Fitting an antibody to a NERD domain-containing protein

How does a binder grip a surface that mixes charge with grease? The target here was a NERD domain-containing protein from Streptosporangiales, possibly just one domain of it. Its site combined a helix bearing both charged and nonpolar side chains with neighbouring strands and loops, so an antibody Fv had to cover hydrocarbon while leaving polar groups satisfied.

The target sequence: MLKGLWVTVTESEFDHERRGLEAIRVMLPNADPWRAWSNFTFTVHTGHVREVDLLVVTPGGVHMVELKN

The starting Fv: VH: EVQLVESGAEVKKPGSSVKVSCKASGGTFNNYIFSWVRQAPGQGLEWMGGILLILGVANYAQKFQGRVTITADRSTSTVYMELSGLRSEDTAVYYCARTNLLSKNDGDILWGRGTLVTVSS VL: QSVLTQPPSASGTPGQRVTISCSGSSSNIGRYGVYWYQQLPGTAPKLLIYRNNNRPSGVPDRFSGSKSGTSASLAISGLRSEDEADYYCATLGNSQNPEVFGGGTKLTVL

Co-folded model of the target and the binder:
């Protein structure tokens, strides 16, 4: 997946997570609507912070991917 | 103990198609990339394509674009590779391989025993 | 032609140290971890080295890997007759060719 379609928001601190992300990135298409964001957080309206390893936009919808065991 | 069990050897005519299966025995199915790698007699290893199971995404080496299709059946833990428009140069052993995306030890790479496909007139 | 370049053959005598080179580019070896596979005659490939210099459980420590720039190397110390095999390097590439292999090196133990 091209740099403009994949956004690394923060670098993972773990080698195995970076390896998993690299392997996923090369498998993903370079075409609309495909987009990805790795290693970010967001605040839900209840005030809790959620961590996301990878978010992927696909033709079939939006997917959250967990890389942690 | 996890094993990759491939379908049996096949003999095909030029212009036909072949579909090879790879069944994962044991373990979680969705946390892997499954790859297909072929080896012609006396030749090296050649990556054909793979499937990222967690997203259901297949990708293929440019050489095989339009001829190869990789699919999965989660209910049977089986991955398939179909190669169309067979030629004599497609005679090879076809390996499936599995890479764990979630392992802290990314040495979790497993290979099937291979499937011989012979294309002869 | 393979994307990663290996010598087609290598040789050594028992007890010797041999090295097998793997040359790539900034877009593959220069960016991603390198994997090494051993293929004994008539068998499937077996992982020897992952991510440049790591050994899976069960692989003897006389096998070692390294990477510098766009090149990688597999070293086998204390060479034994059972090391006679084909050796392949591999790494990630790009979305058009996600995985790439070297052409293989046939190691002969004299």
């Amino acid at each position: 997946m091209l740099k403009g379609l994949w956004v690394t928001v923060t670098e993972s601190e773990f080698d195995h997570e970076r390896r998993g992300l690299e392997a996923i990135r090369v498998m993903l298409p370079n075409a609309d609507p495909w987009r990805a964001w790795s290693n970010f957080t967001f605040t839900v309206h209840t005030g809790h912070v959620r961590e996301v390893d990878l978010l992927v936009v696909t033709p079939g919808g939006v997917h959250m991917v967990e890389l942690k065991n | 103990e996890v094993q990759l069990v491939e379908s049996g050897a096949e003999v095909k005519k030029p212009g036909s198609s072949v579909k090879v299966s790879c069944k994962a025995s044991g373990g979680t199915f969705n946390n892997y990339i499954f790859s297909w790698v072929r080896q012609a007699p006396g030749q090296g290893l050649e990556w054909m394509g793979g499937i990222l199971l967690i997203l259901g995404v297949a990708n293929y080496a440019q050489k095989f674009q339009g001829r190869v299709t990789i699919t999965a059946d989660r209910s049977t833990s089986t991955v398939y590779m179909e190669l169309s428009g067979l030629r004599s140069e497609d005679t090879a052993v076809y390996y499936c391989a599995r890479t764990n995306l979630l392992s802290k030890n990314d040495g979790d790479i497993l290979w099937g025993r291979g499937t011989l496909v012979t294309v002869s007139s | 032609q393979s994307v990663l370049t290996q010598p087609p053959s290598a040789s050594g005598t028992p007890g010797q140290r041999v090295t097998i080179s793997c040359s790539g580019s900034s877009s593959n070896i220069g960016r991603y971890g390198v994997y090494w596979y051993q293929q004994l005659p008539g068998t499937a490939p077996k992982l020897l080295i992952y991510r440049n210099n790591n050994r899976p459980s069960g692989v003897p420590d006389r096998f070692s890997g390294s990477k510098s720039g766009t090149s990688a190397s597999l070293a086998i110390s204390g060479l034994r007759s059972e090391d006679e095999a084909d050796y392949y390097c591999a790494t990630l590439g790009n979305s058009q060719n996600p995985e790439v292999f070297g052409g293989g090196t046939k190691l002969t133990v004299l």

Everything said here about binding, structures and outcomes alike, came from computational prediction rather than measurement. H: and L: mark the antibody's heavy and light chains, each numbered sequentially, and residues without a prefix belong to the target. Each trial was built on the incumbent, the best design up to that point, and compared with it.

Trial 1 swapped H:Asn59 to Met in CDR-H2 and L:Ser95 to Tyr in CDR-L3. The asparagine had hydrogen-bonded to the backbone of Val26 and rested on Met27, while the serine had bonded to the backbone of Met1. The pair was predicted to weaken binding greatly. The methionine kept the Met27 contact and the tyrosine lay against Asn30, but both hydrogen bonds were gone. Packing probably could not replace them, though neither swap could be blamed alone.

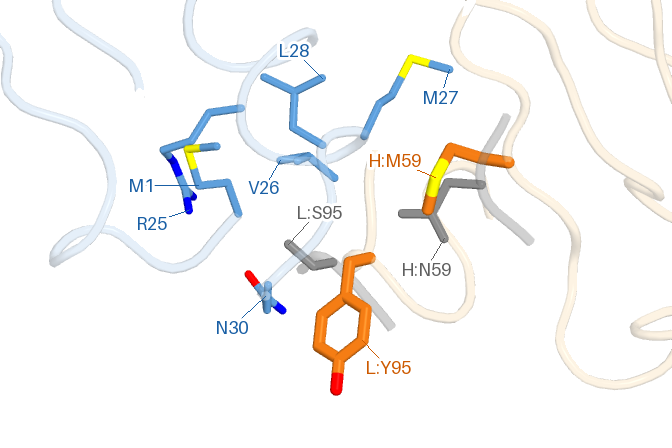
H:Asn59 to Met and L:Ser95 to Tyr near Met1, Val26, Met27 and Asn30, with old side chains gray, new ones orange and target residues blue. Here and below, any dashes link polar atoms that lie close in one sampled model; the description keeps to bonds found in a majority of the models.

Trial 2 changed L:Tyr35 to Phe in CDR-L1 and L:Gly93 to Asp in CDR-L3, where the old residues only grazed Arg19 and Val26, respectively. The prediction was neutral. The phenylalanine found no lasting contact and the aspartate merely brushed Val26, suggesting that little was at stake at either position.

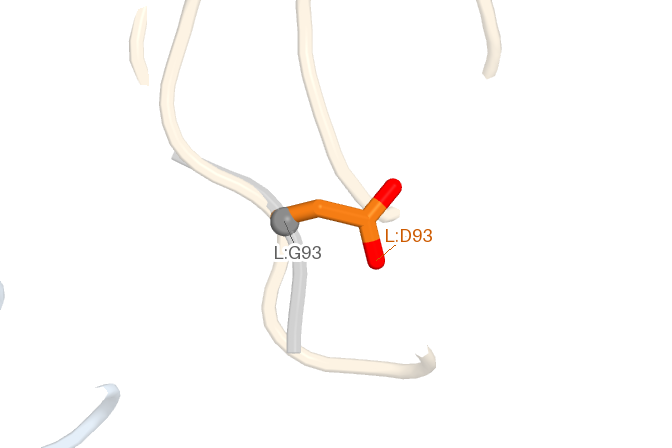
L:Gly93 to Asp, with no target residue near enough to draw.

In trial 3 the swaps were L:Leu92 to Arg and L:Pro98 to Ala, both in CDR-L3. The leucine had lain against Glu22 and Val26, the proline against Val26 and Met27. Predicted binding hardly moved. The alanine nearly lost touch with the helix, while the arginine contacted Ala23 and Val26, perhaps using its hydrocarbon stem much like a leucine.

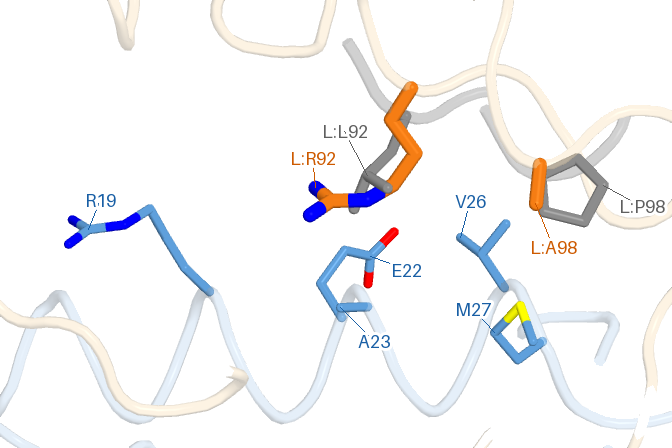
L:Leu92 to Arg and L:Pro98 to Ala beside Glu22, Ala23, Val26 and Met27.

Trial 4 combined H:Lys104 to His in CDR-H3 with L:Tyr32 to Met in CDR-L1. The lysine had leaned on His16 and the tyrosine on Glu22. This design came out ahead in the prediction and became the incumbent, carrying both swaps forward. The histidine only skimmed His16, but the methionine spanned Arg19 and Glu22, whose carbon stems may suit a flexible nonpolar partner. Elsewhere, H:Ser103 gained a backbone-to-backbone hydrogen bond with Leu67, and L:Tyr35 both bonded to and pressed against Arg19. The credit could not be divided between the swaps.

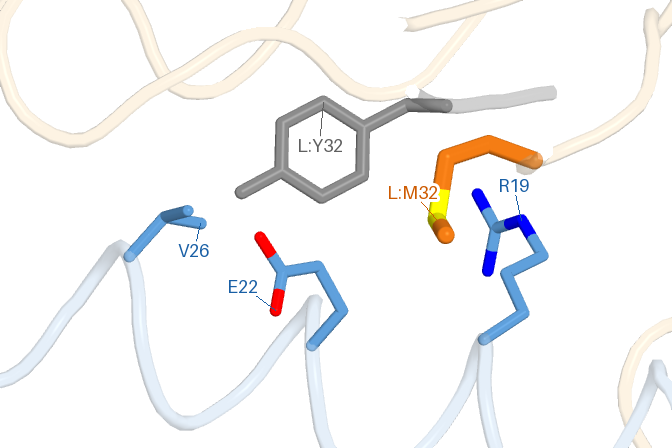
L:Tyr32 to Met beside Arg19, Glu22 and Val26.

Trial 5 took H:Ile33 to Thr in CDR-H1 and L:Leu92 to Phe. The isoleucine was now in faint contact with Ala23 and Met27, and the leucine sat on Glu22 and Ala23. The result was a predicted loss. The threonine had no steady partner, the phenylalanine kept only Ala23, and the new hydrogen bonds from H:Ser103 and L:Tyr35 disappeared. Either swap might have disturbed the seating on the helix.

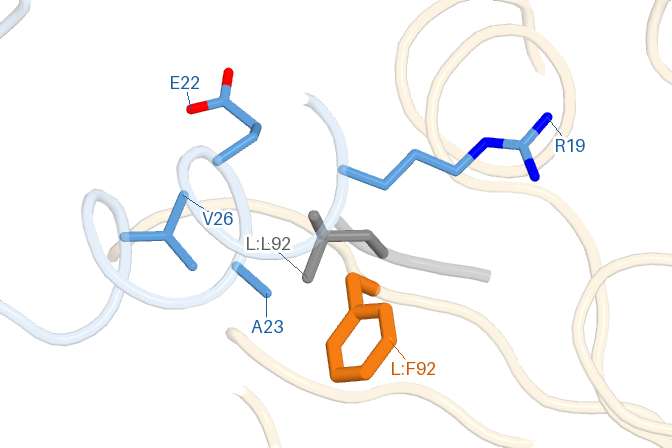
L:Leu92 to Phe near Arg19, Glu22, Ala23 and Val26.

Trial 6 made a single swap, L:Pro98 to Arg, at the residue covering Val26 and Met27. It was predicted to be strongly deleterious. The arginine touched only Val26, the same two hydrogen bonds vanished, and L:Arg51 sat close to the like-charged Arg19. Since alanine had been tolerated here in trial 3, the likely trouble was bulk and charge on a nonpolar patch, more than the missing proline ring.

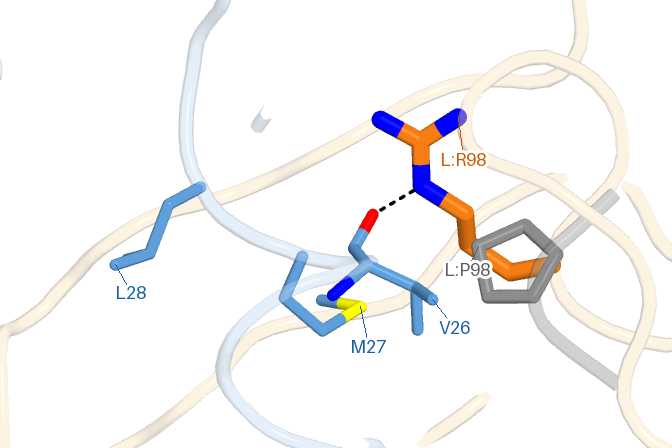
L:Pro98 to Arg beside Val26, Met27 and Leu28.

Trial 7 changed H:Leu101 to Ile in CDR-H3, where the leucine had been resting on Ile24. The swap was predicted to strengthen binding and was kept in the new incumbent. The isoleucine turned to Leu67, and H:Ser103 added a side-chain hydrogen bond to that residue's backbone. Isoleucine branches nearer the main chain and favours extended conformations, which plausibly helped align the loop with this stretch of the target.

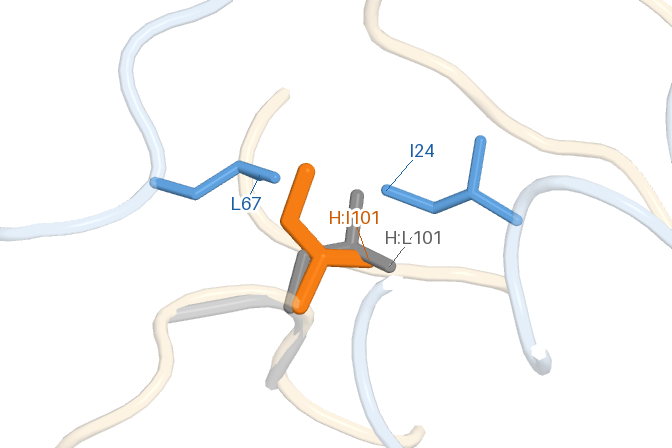
H:Leu101 to Ile with Ile24 and Leu67.

Trial 8 paired H:Ser103 to Trp with L:Pro98 to Leu. The serine had held Leu67 through backbone and side chain, and the proline still covered Val26 and Met27. The design fell far behind in the prediction. The tryptophan lay on His16, Arg19 and Gly20 without the Leu67 bonds, the leucine touched Ala23 and Met27, and H:Ile101 left Leu67. Losing that anchor was a likely cost, although extra bulk at L:Pro98 may have contributed.

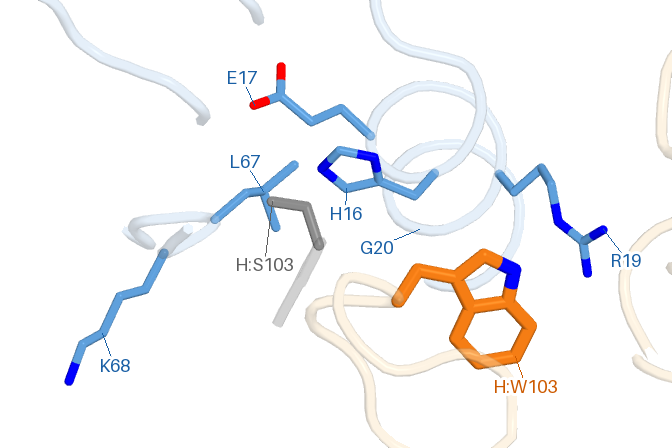
H:Ser103 to Trp among His16, Arg19, Gly20 and Leu67.

Trial 9 swapped L:Tyr35 to Gln, replacing a ring that lay against Arg19. This was predicted to be neutral, and the incumbent stayed. The glutamine scarcely reached Arg19, so the ring's contact appeared dispensable.

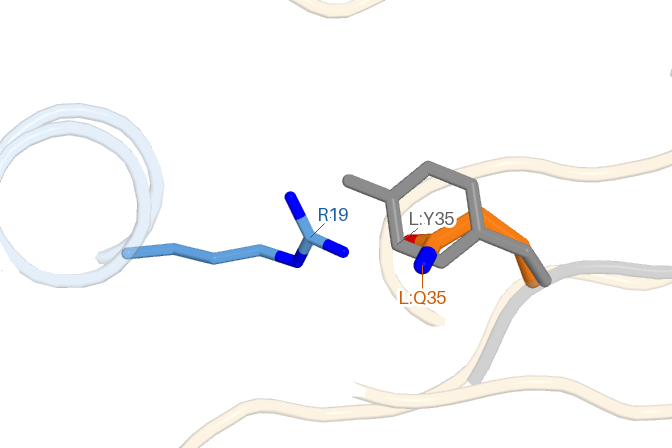
L:Tyr35 to Gln beside Arg19.

For trial 10, the swaps were H:Ile33 to Met and, in CDR-H2, H:Leu55 to Thr. The isoleucine had touched Met27, and the leucine the strand residues Val56 and His63. A large predicted loss followed. The methionine preserved the Met27 contact, but the threonine met only Trp34, and H:Ile101 and H:Ser103 both let go of Leu67. A short polar side chain may have covered the strands poorly, though it was not tested alone.

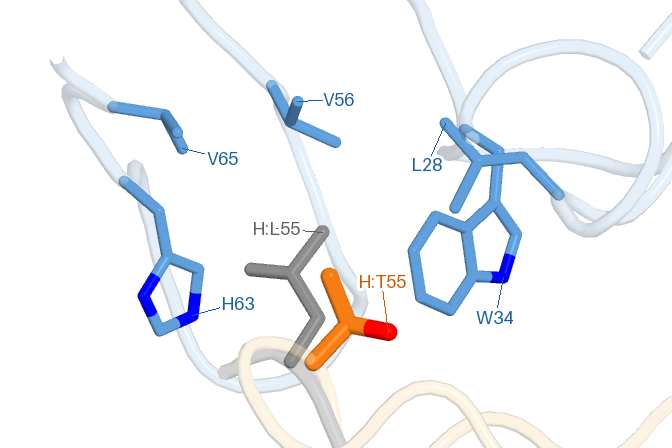
H:Leu55 to Thr near Trp34, Val56, His63 and Val65.

Trial 11 shortened L:Leu92 to Val, at a position now touching Arg19, Glu22 and Ala23. The prediction showed no real change. The valine traded Arg19 for Val26 and kept the others, apparently an even exchange along the helix.

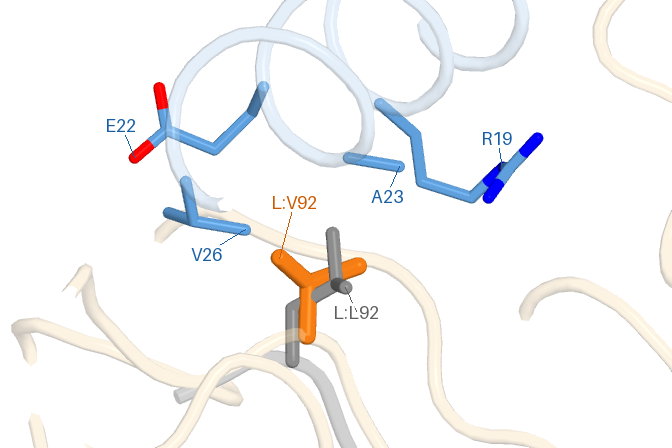
L:Leu92 to Val beside Arg19, Glu22, Ala23 and Val26.

Trial 12 enlarged H:Leu55 to Trp, over Val56 and His63. The swap was predicted to weaken binding. The indole kept those partners and added Leu28, Trp34, Thr58 and Val65, but H:Ile54 lost Val65, H:Leu52 lost Ile24 and H:Ile101 lost Leu67. The big ring seemed to win its contacts at other residues' expense.

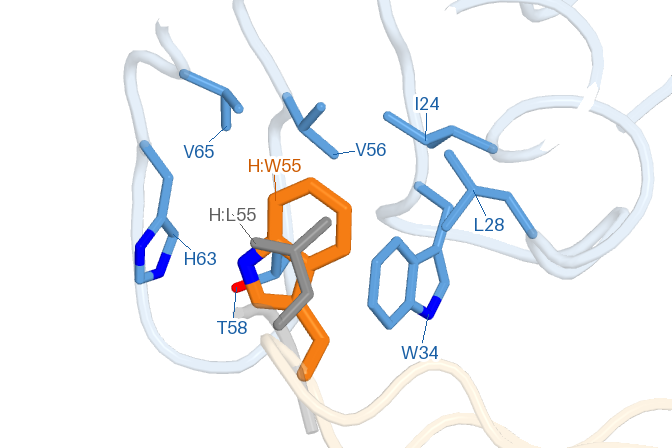
H:Leu55 to Trp among Leu28, Trp34, Val56, Thr58, His63 and Val65.

Trial 13 introduced two rings into CDR-H2, H:Leu52 to Phe and H:Leu55 to Phe. The first leucine had contacted Ile24, the second Val56 and His63. Together they were predicted to be severely deleterious. H:Phe52 spread onto Met27 and Leu28, and H:Phe55 onto Leu28, Trp34 and Val65. Meanwhile H:Ile54 lost Val65, and Leu67 lost both H:Ile101 and its backbone pairing with H:Ser103. Crowding may have shifted the heavy chain.

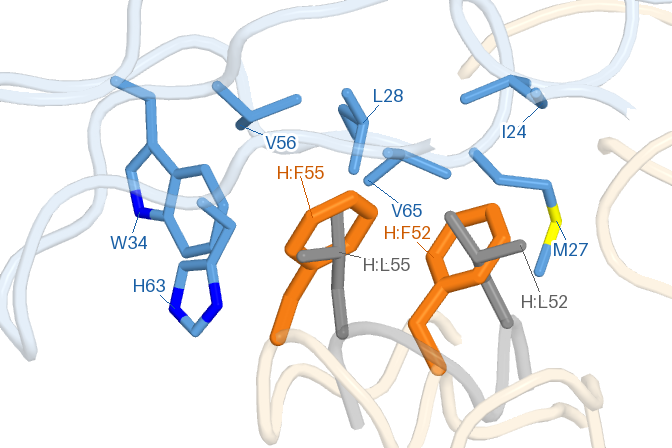
H:Leu52 to Phe and H:Leu55 to Phe near Ile24, Met27, Leu28, Trp34 and Val56.

Trial 14 made the swap H:Leu55 to Phe alone, again over Val56 and His63. It came out level in the prediction, leaving the incumbent in place. The ring reached the same residues as tryptophan had, yet the contacts of H:Ile54 and H:Ile101 survived. There seemed to be room for one phenyl ring, without reward, which pointed to the addition of H:Phe52 as the problem in trial 13.

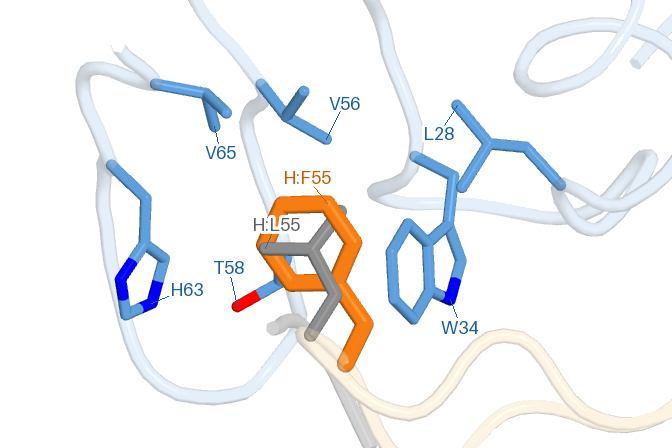
H:Leu55 to Phe among Leu28, Trp34, Val56, Thr58, His63 and Val65.

Trial 15 returned H:His104 to Lys and trimmed L:Leu92 to Ala. The histidine had settled against Asn69, and the leucine against Arg19, Glu22 and Ala23. Binding was predicted to weaken sharply. The lysine went back to His16, the alanine made no stable contact, H:Ile101 slipped from Leu67 to Ile24, and L:Met32 lost Arg19. Both the helix and the loop seemed less well held, but the two swaps' effects could not be separated.

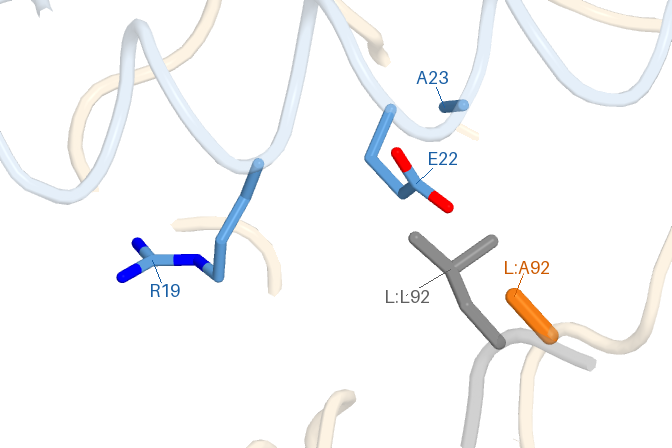
L:Leu92 to Ala near Arg19, Glu22 and Ala23.

The best design overall was therefore that of trial 7, carrying H:Leu101 to Ile, H:Lys104 to His and L:Tyr32 to Met. It came out far ahead of the start in the prediction, with a confidently modelled interface.

Its sequence: VH: EVQLVESGAEVKKPGSSVKVSCKASGGTFNNYIFSWVRQAPGQGLEWMGGILLILGVANYAQKFQGRVTITADRSTSTVYMELSGLRSEDTAVYYCARTNILSHNDGDILWGRGTLVTVSS VL: QSVLTQPPSASGTPGQRVTISCSGSSSNIGRMGVYWYQQLPGTAPKLLIYRNNNRPSGVPDRFSGSKSGTSASLAISGLRSEDEADYYCATLGNSQNPEVFGGGTKLTVL

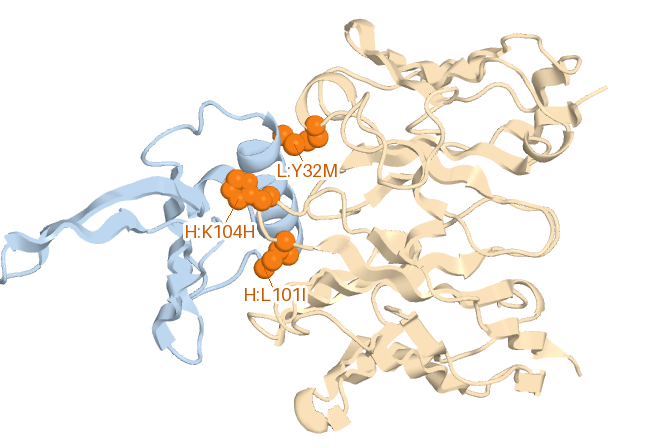
The final complex, with the target pale blue, the binder pale orange and the side chains changed from the start as orange spheres.

So what did this target want? Above all, the predictions favoured CDR-H3 lying against the target's Leu67, with a branched isoleucine at H:101 and a small hydrogen-bonding serine at H:103. Once the isoleucine was in place, every predicted loss broke its contact with Leu67. Histidine at H:104 and flexible methionine at L:32 were favoured as a pair.

Along the helix, the predictions favoured compact nonpolar cover: proline at L:98 over Val26 and Met27, and leucine or valine at L:92. Leucines at H:52 and H:55 suited Ile24 and the strands, with phenylalanine tolerated at H:55. The small polar H:Asn59 and L:Ser95 looked worth keeping for their bonds to the target's backbone, whereas L:35 was forgiving. The things to avoid were arginine at L:98, tryptophan at H:55, paired rings in CDR-H2, and any extra contact bought by loosening the hold on Leu67.